# Substitutions in a nanobody against an SRPBCC domain-containing protein

Target, an SRPBCC domain-containing protein from Actinomycetota (possibly a single domain of it): MAGSTGRNNDIISLRIVTQFPAEAARIFSIIGDGGQWPETLDPRILKRNPNSRVIAALADFSRPEFTIEPNTEGCEVTLLHDLIQNDEDRNEYQKLWSAWFKTINKRVTV

Starting nanobody, numbered sequentially along the chain: QVQLVESGGGLVQAEGSLRLSCLVSGDRFGMYLLGWYRQAPGKQREFVARIDSYGDTKYADSVRGRFTISKDNSKKTLYLQMGSLQPEDTAVYYCRLGFIREYWGQGTQVTVSS

The two are predicted to dock like this:
Amino acid sequence: MAGSTGRNNDIISLRIVTQFPAEAARIFSIIGDGGQWPETLDPRILKRNPNSRVIAALADFSRPEFTIEPNTEGCEVTLLHDLIQNDEDRNEYQKLWSAWFKTINKRVTV
Amino acid sequence: QVQLVESGGGLVQAEGSLRLSCLVSGDRFGMYLLGWYRQAPGKQREFVARIDSYGDTKYADSVRGRFTISKDNSKKTLYLQMGSLQPEDTAVYYCRLGFIREYWGQGTQVTVSS
Repeated sequence: MAGSTGRNNDIISLRIVTQFPAEAARIFSIIGDGGQWPETLDPRILKRNPNSRVIAALADFSRPEFTIEPNTEGCEVTLLHDLIQNDEDRNEYQKLWSAWFKTINKRVTV
Repeated sequence: QVQLVESGGGLVQAEGSLRLSCLVSGDRFGMYLLGWYRQAPGKQREFVARIDSYGDTKYADSVRGRFTISKDNSKKTLYLQMGSLQPEDTAVYYCRLGFIREYWGQGTQVTVSS
């Protein structure tokens, strides 16, 4: 009988794409400020490319990367959150990021 | 699953000191954003102090210079050293930790008599 229990070393990632009715600079002013992130996270911002990209490290060593691309409707933000430790964390991150993006959308839809 | 158990509360005279402890279950203690909050009777729960996974601290203005937050990763314990206590510090003190989602302890009563 093979005891093939799951391996926890697989790389797990999460991808969310969201359209905002706001200019890239306004979205960058929120996402590029770690103090405005969900309050259970305490990001270390690793890279900021003005109006286009933010990369951070979280305490679990996972790496969210936001790419902001202007378009005719405002801007599109792609979150690629890499190096997540397990599926349960990914599911919790999905809920957390989705709720935060809804909050951002409400702020910028006026 | 994560559990938090606060201890160290009690009755103390003004200008006295207390040390609160919060024992955290689980393997991920070093990853958590850890903090203390307090709630006085008839008031909303308010922030007191926090320490992040990198060891950086933040304090409410009302406690800066009097309270010190610290942690011991080997004991999985968060501490709050409270000095120069005043009656206004009377509250239930709650341990909180955050990582993706947040967890709260049950609280420990601190009463400062004049």

Every structure here is computed, and every verdict on binding is a prediction from a modeled interface, not a measurement.

Mutant 1. With p.Tyr54Lys/p.Gly98Leu, predicted binding is essentially unchanged. In CDR2, Tyr54 rests against the target's Arg44, whereas the lysine only grazes the target's Asp42. In CDR3, leucine turns a glancing contact with the target's Thr40 into real packing. A loss and a gain may cancel, and the starting design remains the parent sequence.

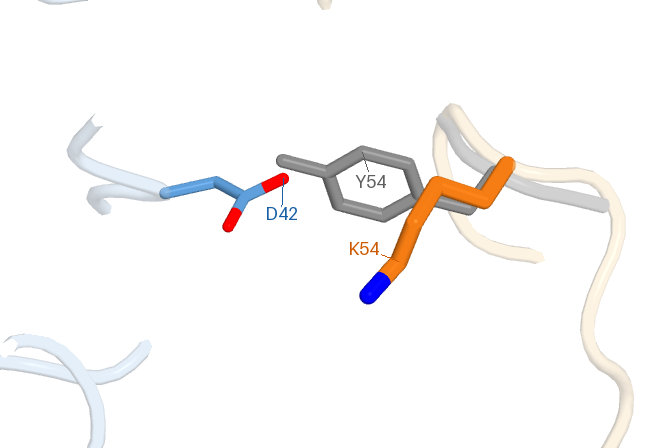
Position 54 in p.Tyr54Lys near target Asp42, with the old side chain in gray, the new in orange and target residues in blue. Throughout, dashed lines are the polar contacts of just the one model drawn; the discussion ignores those that don't recur across predictions.

Mutant 2. The substitution p.Leu33Asn underperforms in silico and is dropped. Leu33, in CDR1, only brushes the target's Glu39, Thr40 and Asp42, and those light contacts do not explain the decline. The mutant cannot be placed reliably on the target.

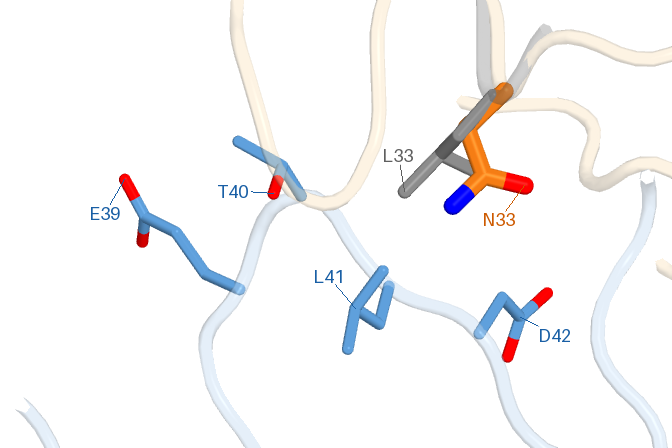
The p.Leu33Asn mutant laid onto the parent's pose, with target Glu39, Thr40, Leu41 and Asp42.

Mutant 3. For p.Met31Lys the predicted effect is negative, so the parent sequence stays. Met31, in CDR1, lies against the target's Ala59 and Asp60. A lysine might be expected to pair with that aspartate, yet no dependable pose emerges. Burying a charge here may cost more than the pairing returns.

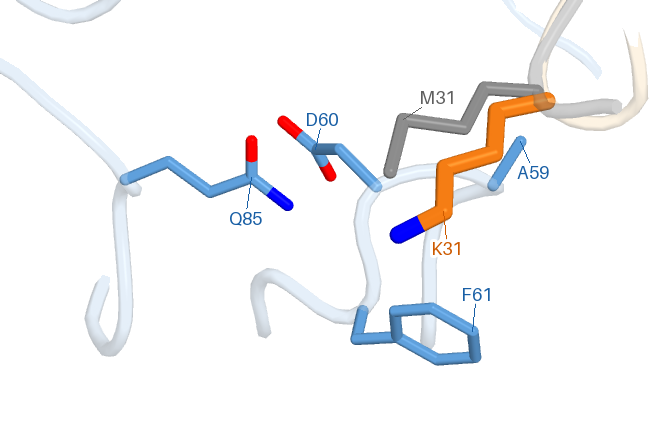
The p.Met31Lys mutant laid onto the parent's pose, with target Ala59, Asp60, Phe61 and Gln85.

Mutant 4. The pair p.Met31Arg/p.Ile100Val comes out behind in the prediction and is discarded. It again puts a positive charge at position 31. It also shortens Ile100 in CDR3, which nestles against the target's helical Asp89, Glu92, Tyr93 and Leu96 while its backbone hydrogen-bonds to the target's Thr40. The pose is uncertain, and either substitution could be responsible.

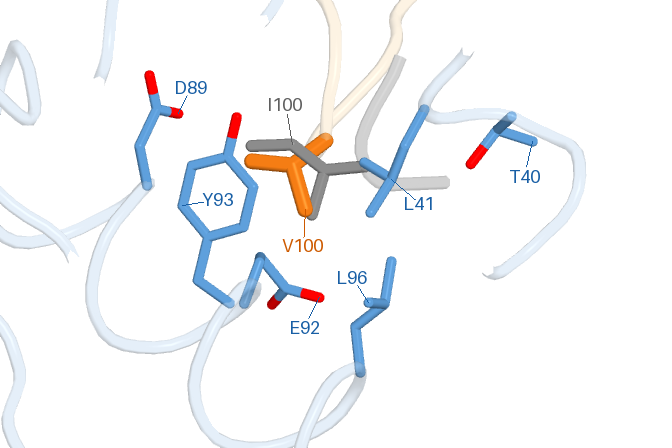
The p.Ile100Val site with target Thr40, Leu41, Asp89, Glu92, Tyr93 and Leu96.

Mutant 5. Predicted binding holds level with p.Gly98Tyr, which is not kept. The ring leans on the target's Glu39 and Thr40, where glycine hardly reached. The binder's Met31, Leu33 and Ser53 gain contacts too, while its Arg101 leaves the target's Glu92. There is room for bulk here, but no evident reward.

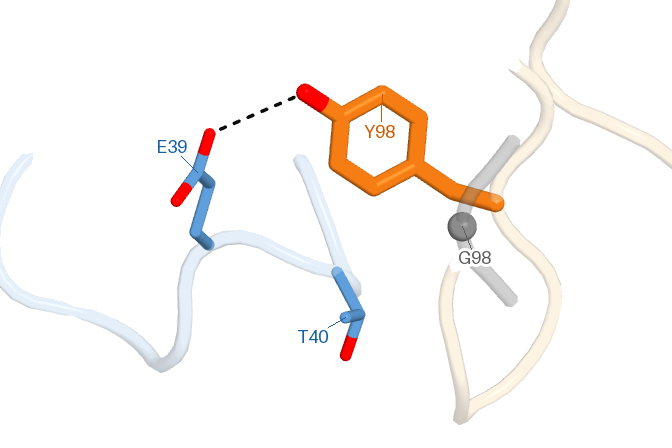
The p.Gly98Tyr site with target Glu39 and Thr40.

Mutant 6. The combination p.Ser53Gly/p.Gly98Ala/p.Phe99Met outperforms the parent sequence in silico and replaces it. Position 53, in CDR2, gives up a faint contact with the target's Ala59. Ala98 sets a methyl group against the target's Thr40. Met99 trades the phenylalanine's packing against the target's Asp60 for light contacts with that residue and with Thr40, Leu41 and Asp89. This mutant alone cannot apportion the credit.

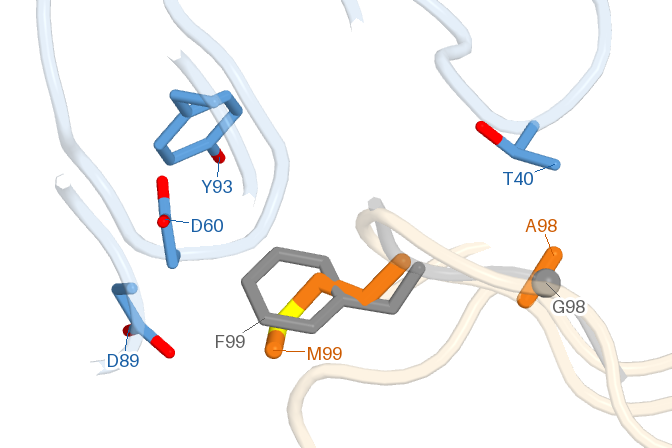
The p.Phe99Met and p.Gly98Ala sites with target Thr40, Asp60, Asp89 and Tyr93.

Mutant 7. On its own, p.Ile100Val is predicted to diminish binding sharply, and it is rejected. Valine is just one carbon smaller, but the model no longer settles on a pose. The isoleucine's full reach seems necessary to fill the space against the target's Asp89, Glu92, Tyr93 and Leu96.

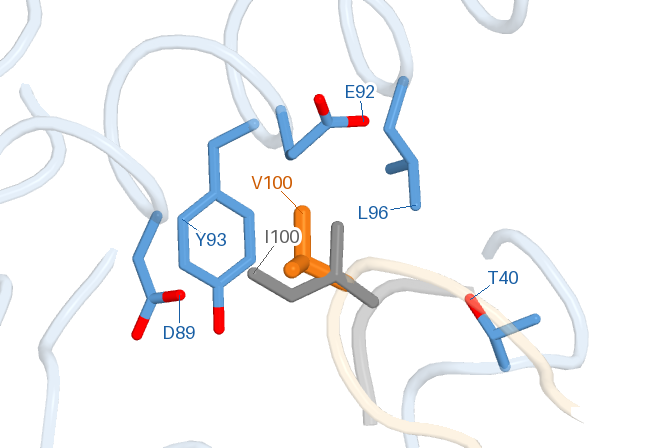
The p.Ile100Val site with target Thr40, Asp89, Glu92, Tyr93 and Leu96.

Mutant 8. With p.Asp52Leu the design is inferior by the score, so Asp52 stays. This CDR2 residue sits close to the target's Asp42, and removing that repulsion looks helpful on paper. The leucine, however, yields no trustworthy pose. A greasy side chain may be ill suited to a spot near the target's charged Asp42 and Arg44.

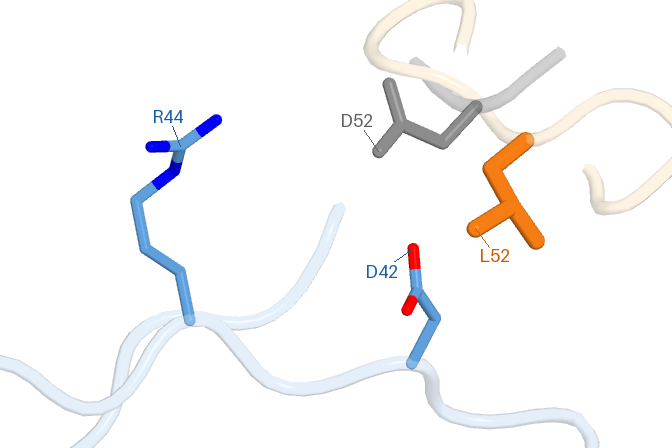
The p.Asp52Leu site with target Asp42 and Arg44.

Mutant 9. The substitution p.Arg96Gln falls far behind in the prediction and is set aside. The binder's Arg96, in CDR3, forms a salt bridge with the target's Glu39. Glutamine is polar but shorter and uncharged, and the pose becomes unreliable, which suggests that this ion pair anchors the loop.

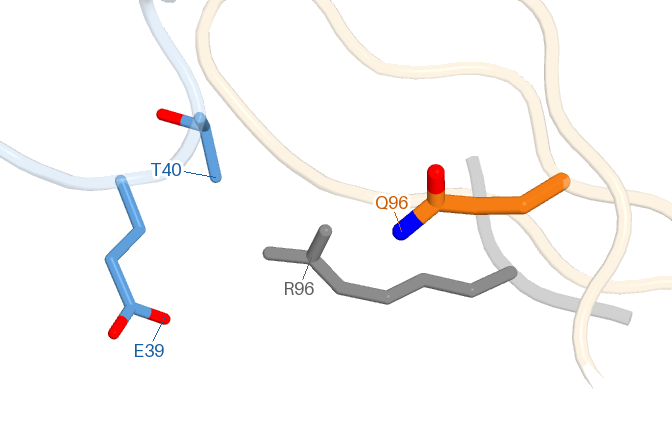
The p.Arg96Gln site with target Glu39 and Thr40.

Mutant 10. The reversion p.Ala98Gly has a negative predicted effect, so alanine is retained. Glycine removes the methyl group lying against the target's Thr40, and the placement becomes doubtful. Alanine therefore contributes in this background. Since larger residues brought no gain earlier, a snug small contact or a stiffer backbone may be what matters.

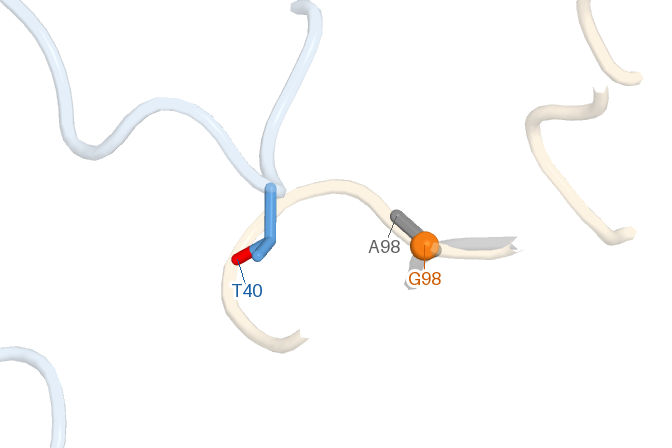
The p.Ala98Gly mutant laid onto the parent's pose, with target Thr40.

Mutant 11. The p.Ile100Asp mutant underperforms badly in silico and goes no further. No convincing pose is found. Aspartate gives up the hydrophobic packing against the target's Tyr93 and Leu96 and would bring a negative charge beside its Asp89 and Glu92. Together with the valine result, this suggests that position 100 needs a sufficiently large nonpolar side chain.

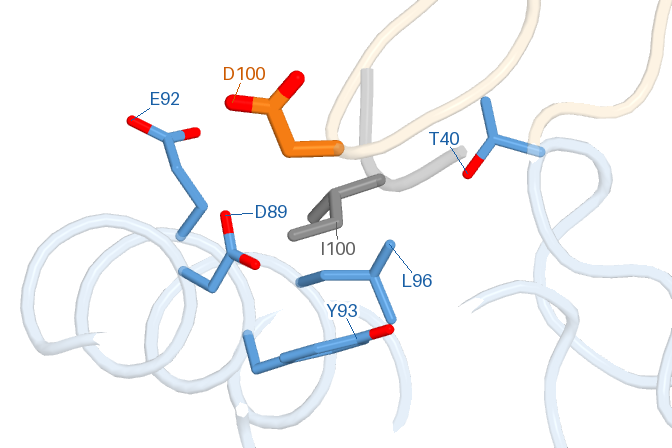
The p.Ile100Asp mutant laid onto the parent's pose, with target Thr40, Asp89, Glu92, Tyr93 and Leu96.

Mutant 12. The reversion p.Gly53Ser is predicted to boost binding and gives the new parent sequence. Glycine had no lasting contact, whereas serine sits against the target's Ala59. The binder's neighboring Asp52 also gains a salt bridge to the target's Arg44, so serine may help position CDR2. The gain in mutant 6 thus probably came from its CDR3 substitutions.

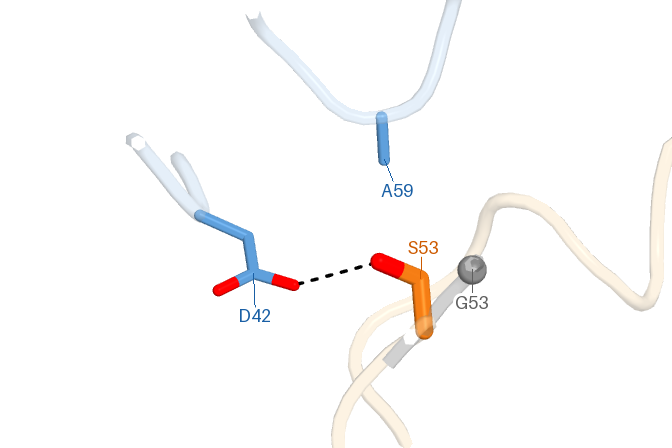
The p.Gly53Ser site with target Asp42 and Ala59.

Mutant 13. By the score, p.Glu102Lys is greatly inferior, and it is abandoned. Glu102, in CDR3, lies near the target's Glu39, so reversing its charge might seem attractive. Instead the model loses any clear pose, a result the contacts do not explain. One possibility is that a lysine disturbs the binder's Arg96, which pairs with that same target glutamate.

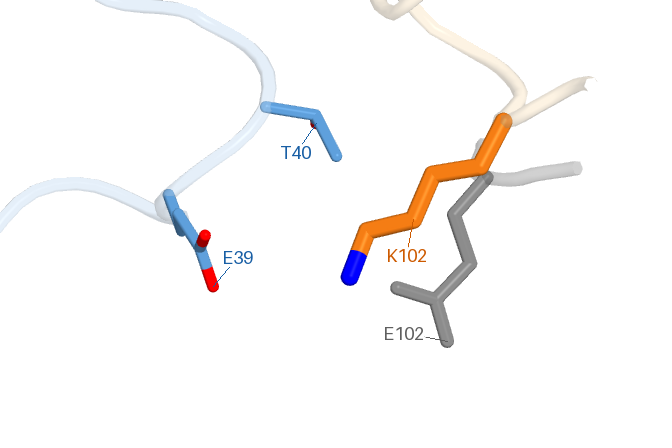
The p.Glu102Lys site with target Glu39 and Thr40.

Mutant 14. The pair p.Leu33Asn/p.Met99Asn comes out ahead in the prediction and is carried forward. Asn33 hydrogen-bonds to the backbone of the target's Leu41, where leucine merely skimmed Glu39. Position 99 exchanges packing against the target's Asp60 for a hydrogen bond from its own backbone to the target's Thr40, a bond that Ile100 loses. In CDR2, Ser53 now meets the target's Phe61, and Tyr54 contacts the target's Ala57 and bonds to the backbone of its Leu58. The binder's Arg28 loses a hydrogen bond to the target's Gln85. Because p.Leu33Asn alone was unfavorable in mutant 2, its value may depend on the residues at 98 and 99.

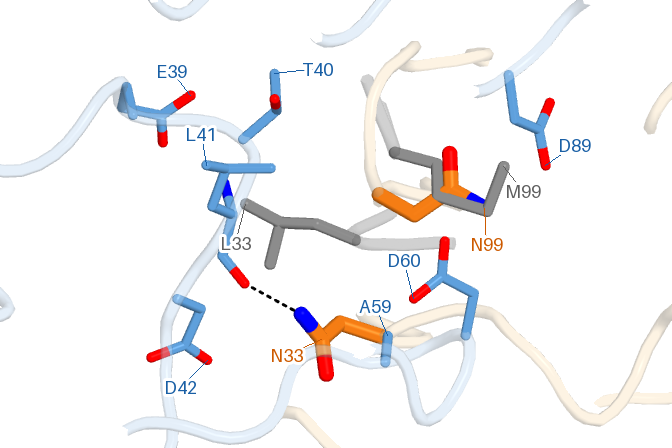
The p.Met99Asn and p.Leu33Asn sites with target Glu39, Thr40, Leu41, Asp42, Ala59, Asp60 and Asp89.

Mutant 15. The predicted effect of p.Arg101Tyr is positive, and it joins the parent sequence. Arg101, in CDR3, forms a salt bridge with the target's Glu88 and lies along its Glu92. Tyrosine gives up the bridge, keeps the Glu92 contact, and adds packing and a hydrogen bond with the target's Asp89. Even on this acidic helix, a ring with a hydroxyl appears to be worth more than a flexible ion pair.

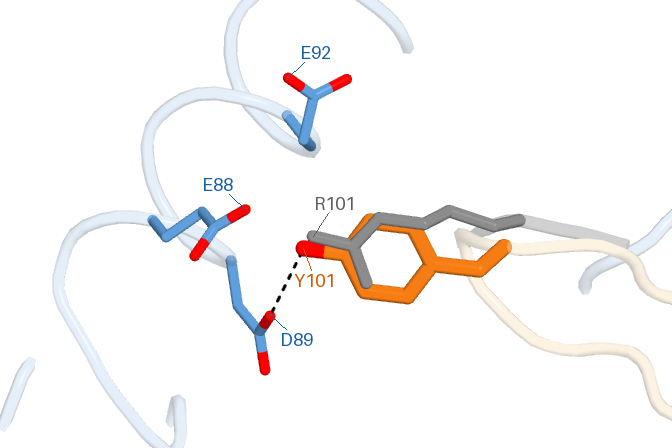
The p.Arg101Tyr site with target Glu88, Asp89 and Glu92.

Mutant 16. The substitution p.Met31Asn makes no real difference in silico and is not adopted. Met31 now spans the target's Asp60, Phe61 and Gln85. Asparagine keeps only Asp60, but the binder's Arg28 regains its hydrogen bond to Gln85, perhaps compensating. The trouble with lysine here therefore seems to lie in its charge more than in lost packing.

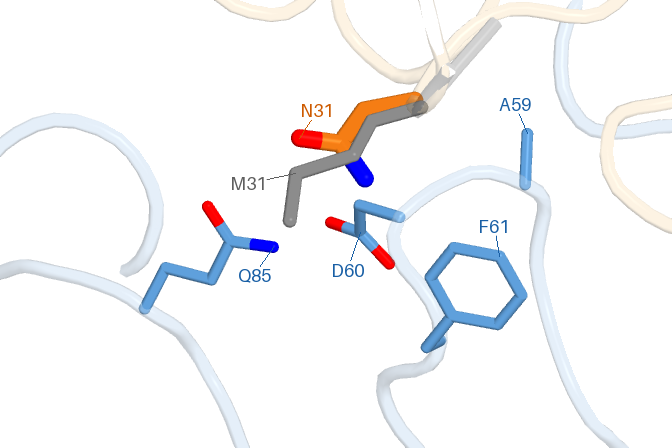
The p.Met31Asn site with target Ala59, Asp60, Phe61 and Gln85.

Mutant 17. The combination p.Tyr32Leu/p.Ser53Asp/p.Tyr54Asn is predicted to diminish binding severely and is rejected. Position 32, in CDR1, just grazes the target's Ala59 either way. Ser53 and Tyr54 had hydrogen-bonded to the target's backbone at Ala59 and Leu58, and between them covered its Arg44, Ala57, Ala59 and Phe61. Asn54 scarcely reaches Arg44, and although Asp53 gains a salt bridge to that arginine, the binder's Asp56 loses its own. The lost CDR2 packing and hydrogen bonds are the likely cause, though no single substitution can be blamed.

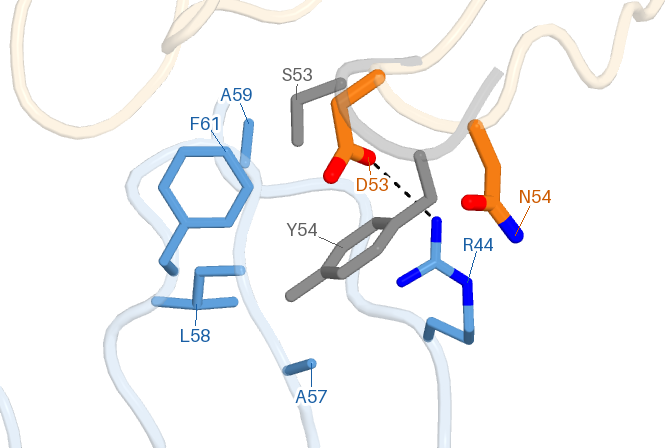
The p.Ser53Asp and p.Tyr54Asn sites with target Arg44, Ala57, Leu58, Ala59 and Phe61.

The best design is mutant 15, which has a confidently modeled interface and far outperforms the starting nanobody in silico. It carries p.Leu33Asn/p.Gly98Ala/p.Phe99Asn/p.Arg101Tyr.

Final sequence: QVQLVESGGGLVQAEGSLRLSCLVSGDRFGMYNLGWYRQAPGKQREFVARIDSYGDTKYADSVRGRFTISKDNSKKTLYLQMGSLQPEDTAVYYCRLANIYEYWGQGTQVTVSS

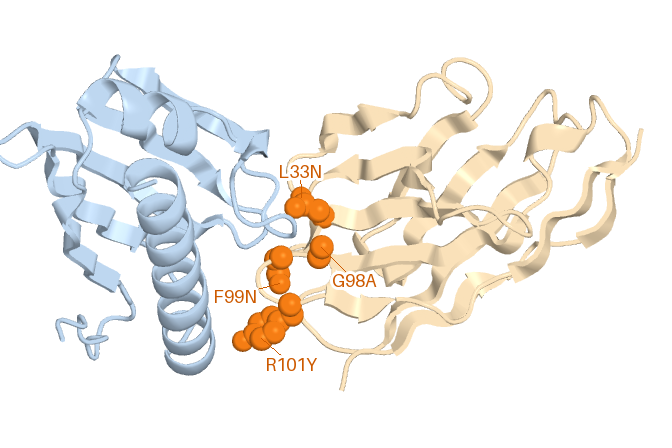
The final complex, with the target in pale blue, the binder in pale orange and side chains that differ from the start as orange spheres.

Against the target's helix, the predictions favor isoleucine at binder position 100, fitted to Glu92 and Tyr93, and tyrosine at 101 beside Asp89. Along the target's loop from Glu39 to Asp42, they favor Arg96 for its salt bridge, alanine at 98, and asparagines at 33 and 99 taken together. On the target's surface from Ala57 to Phe61, they favor Ser53 and Tyr54 for packing and hydrogen bonds to its backbone. In the model, the binder's Asp52 and Asp56 also pair with the target's Arg44, Arg50 with its Asp42, and Arg28 with its Asp89.

The predictions argue against shortening or charging position 100, neutralizing 96, returning 53 or 98 to glycine, and placing a positive charge at 31, where methionine and asparagine both serve. They also caution against fixing every apparent repulsion: although much of this site is acidic, the binder fares better in silico with Asp52 and Glu102 than with the replacements tried.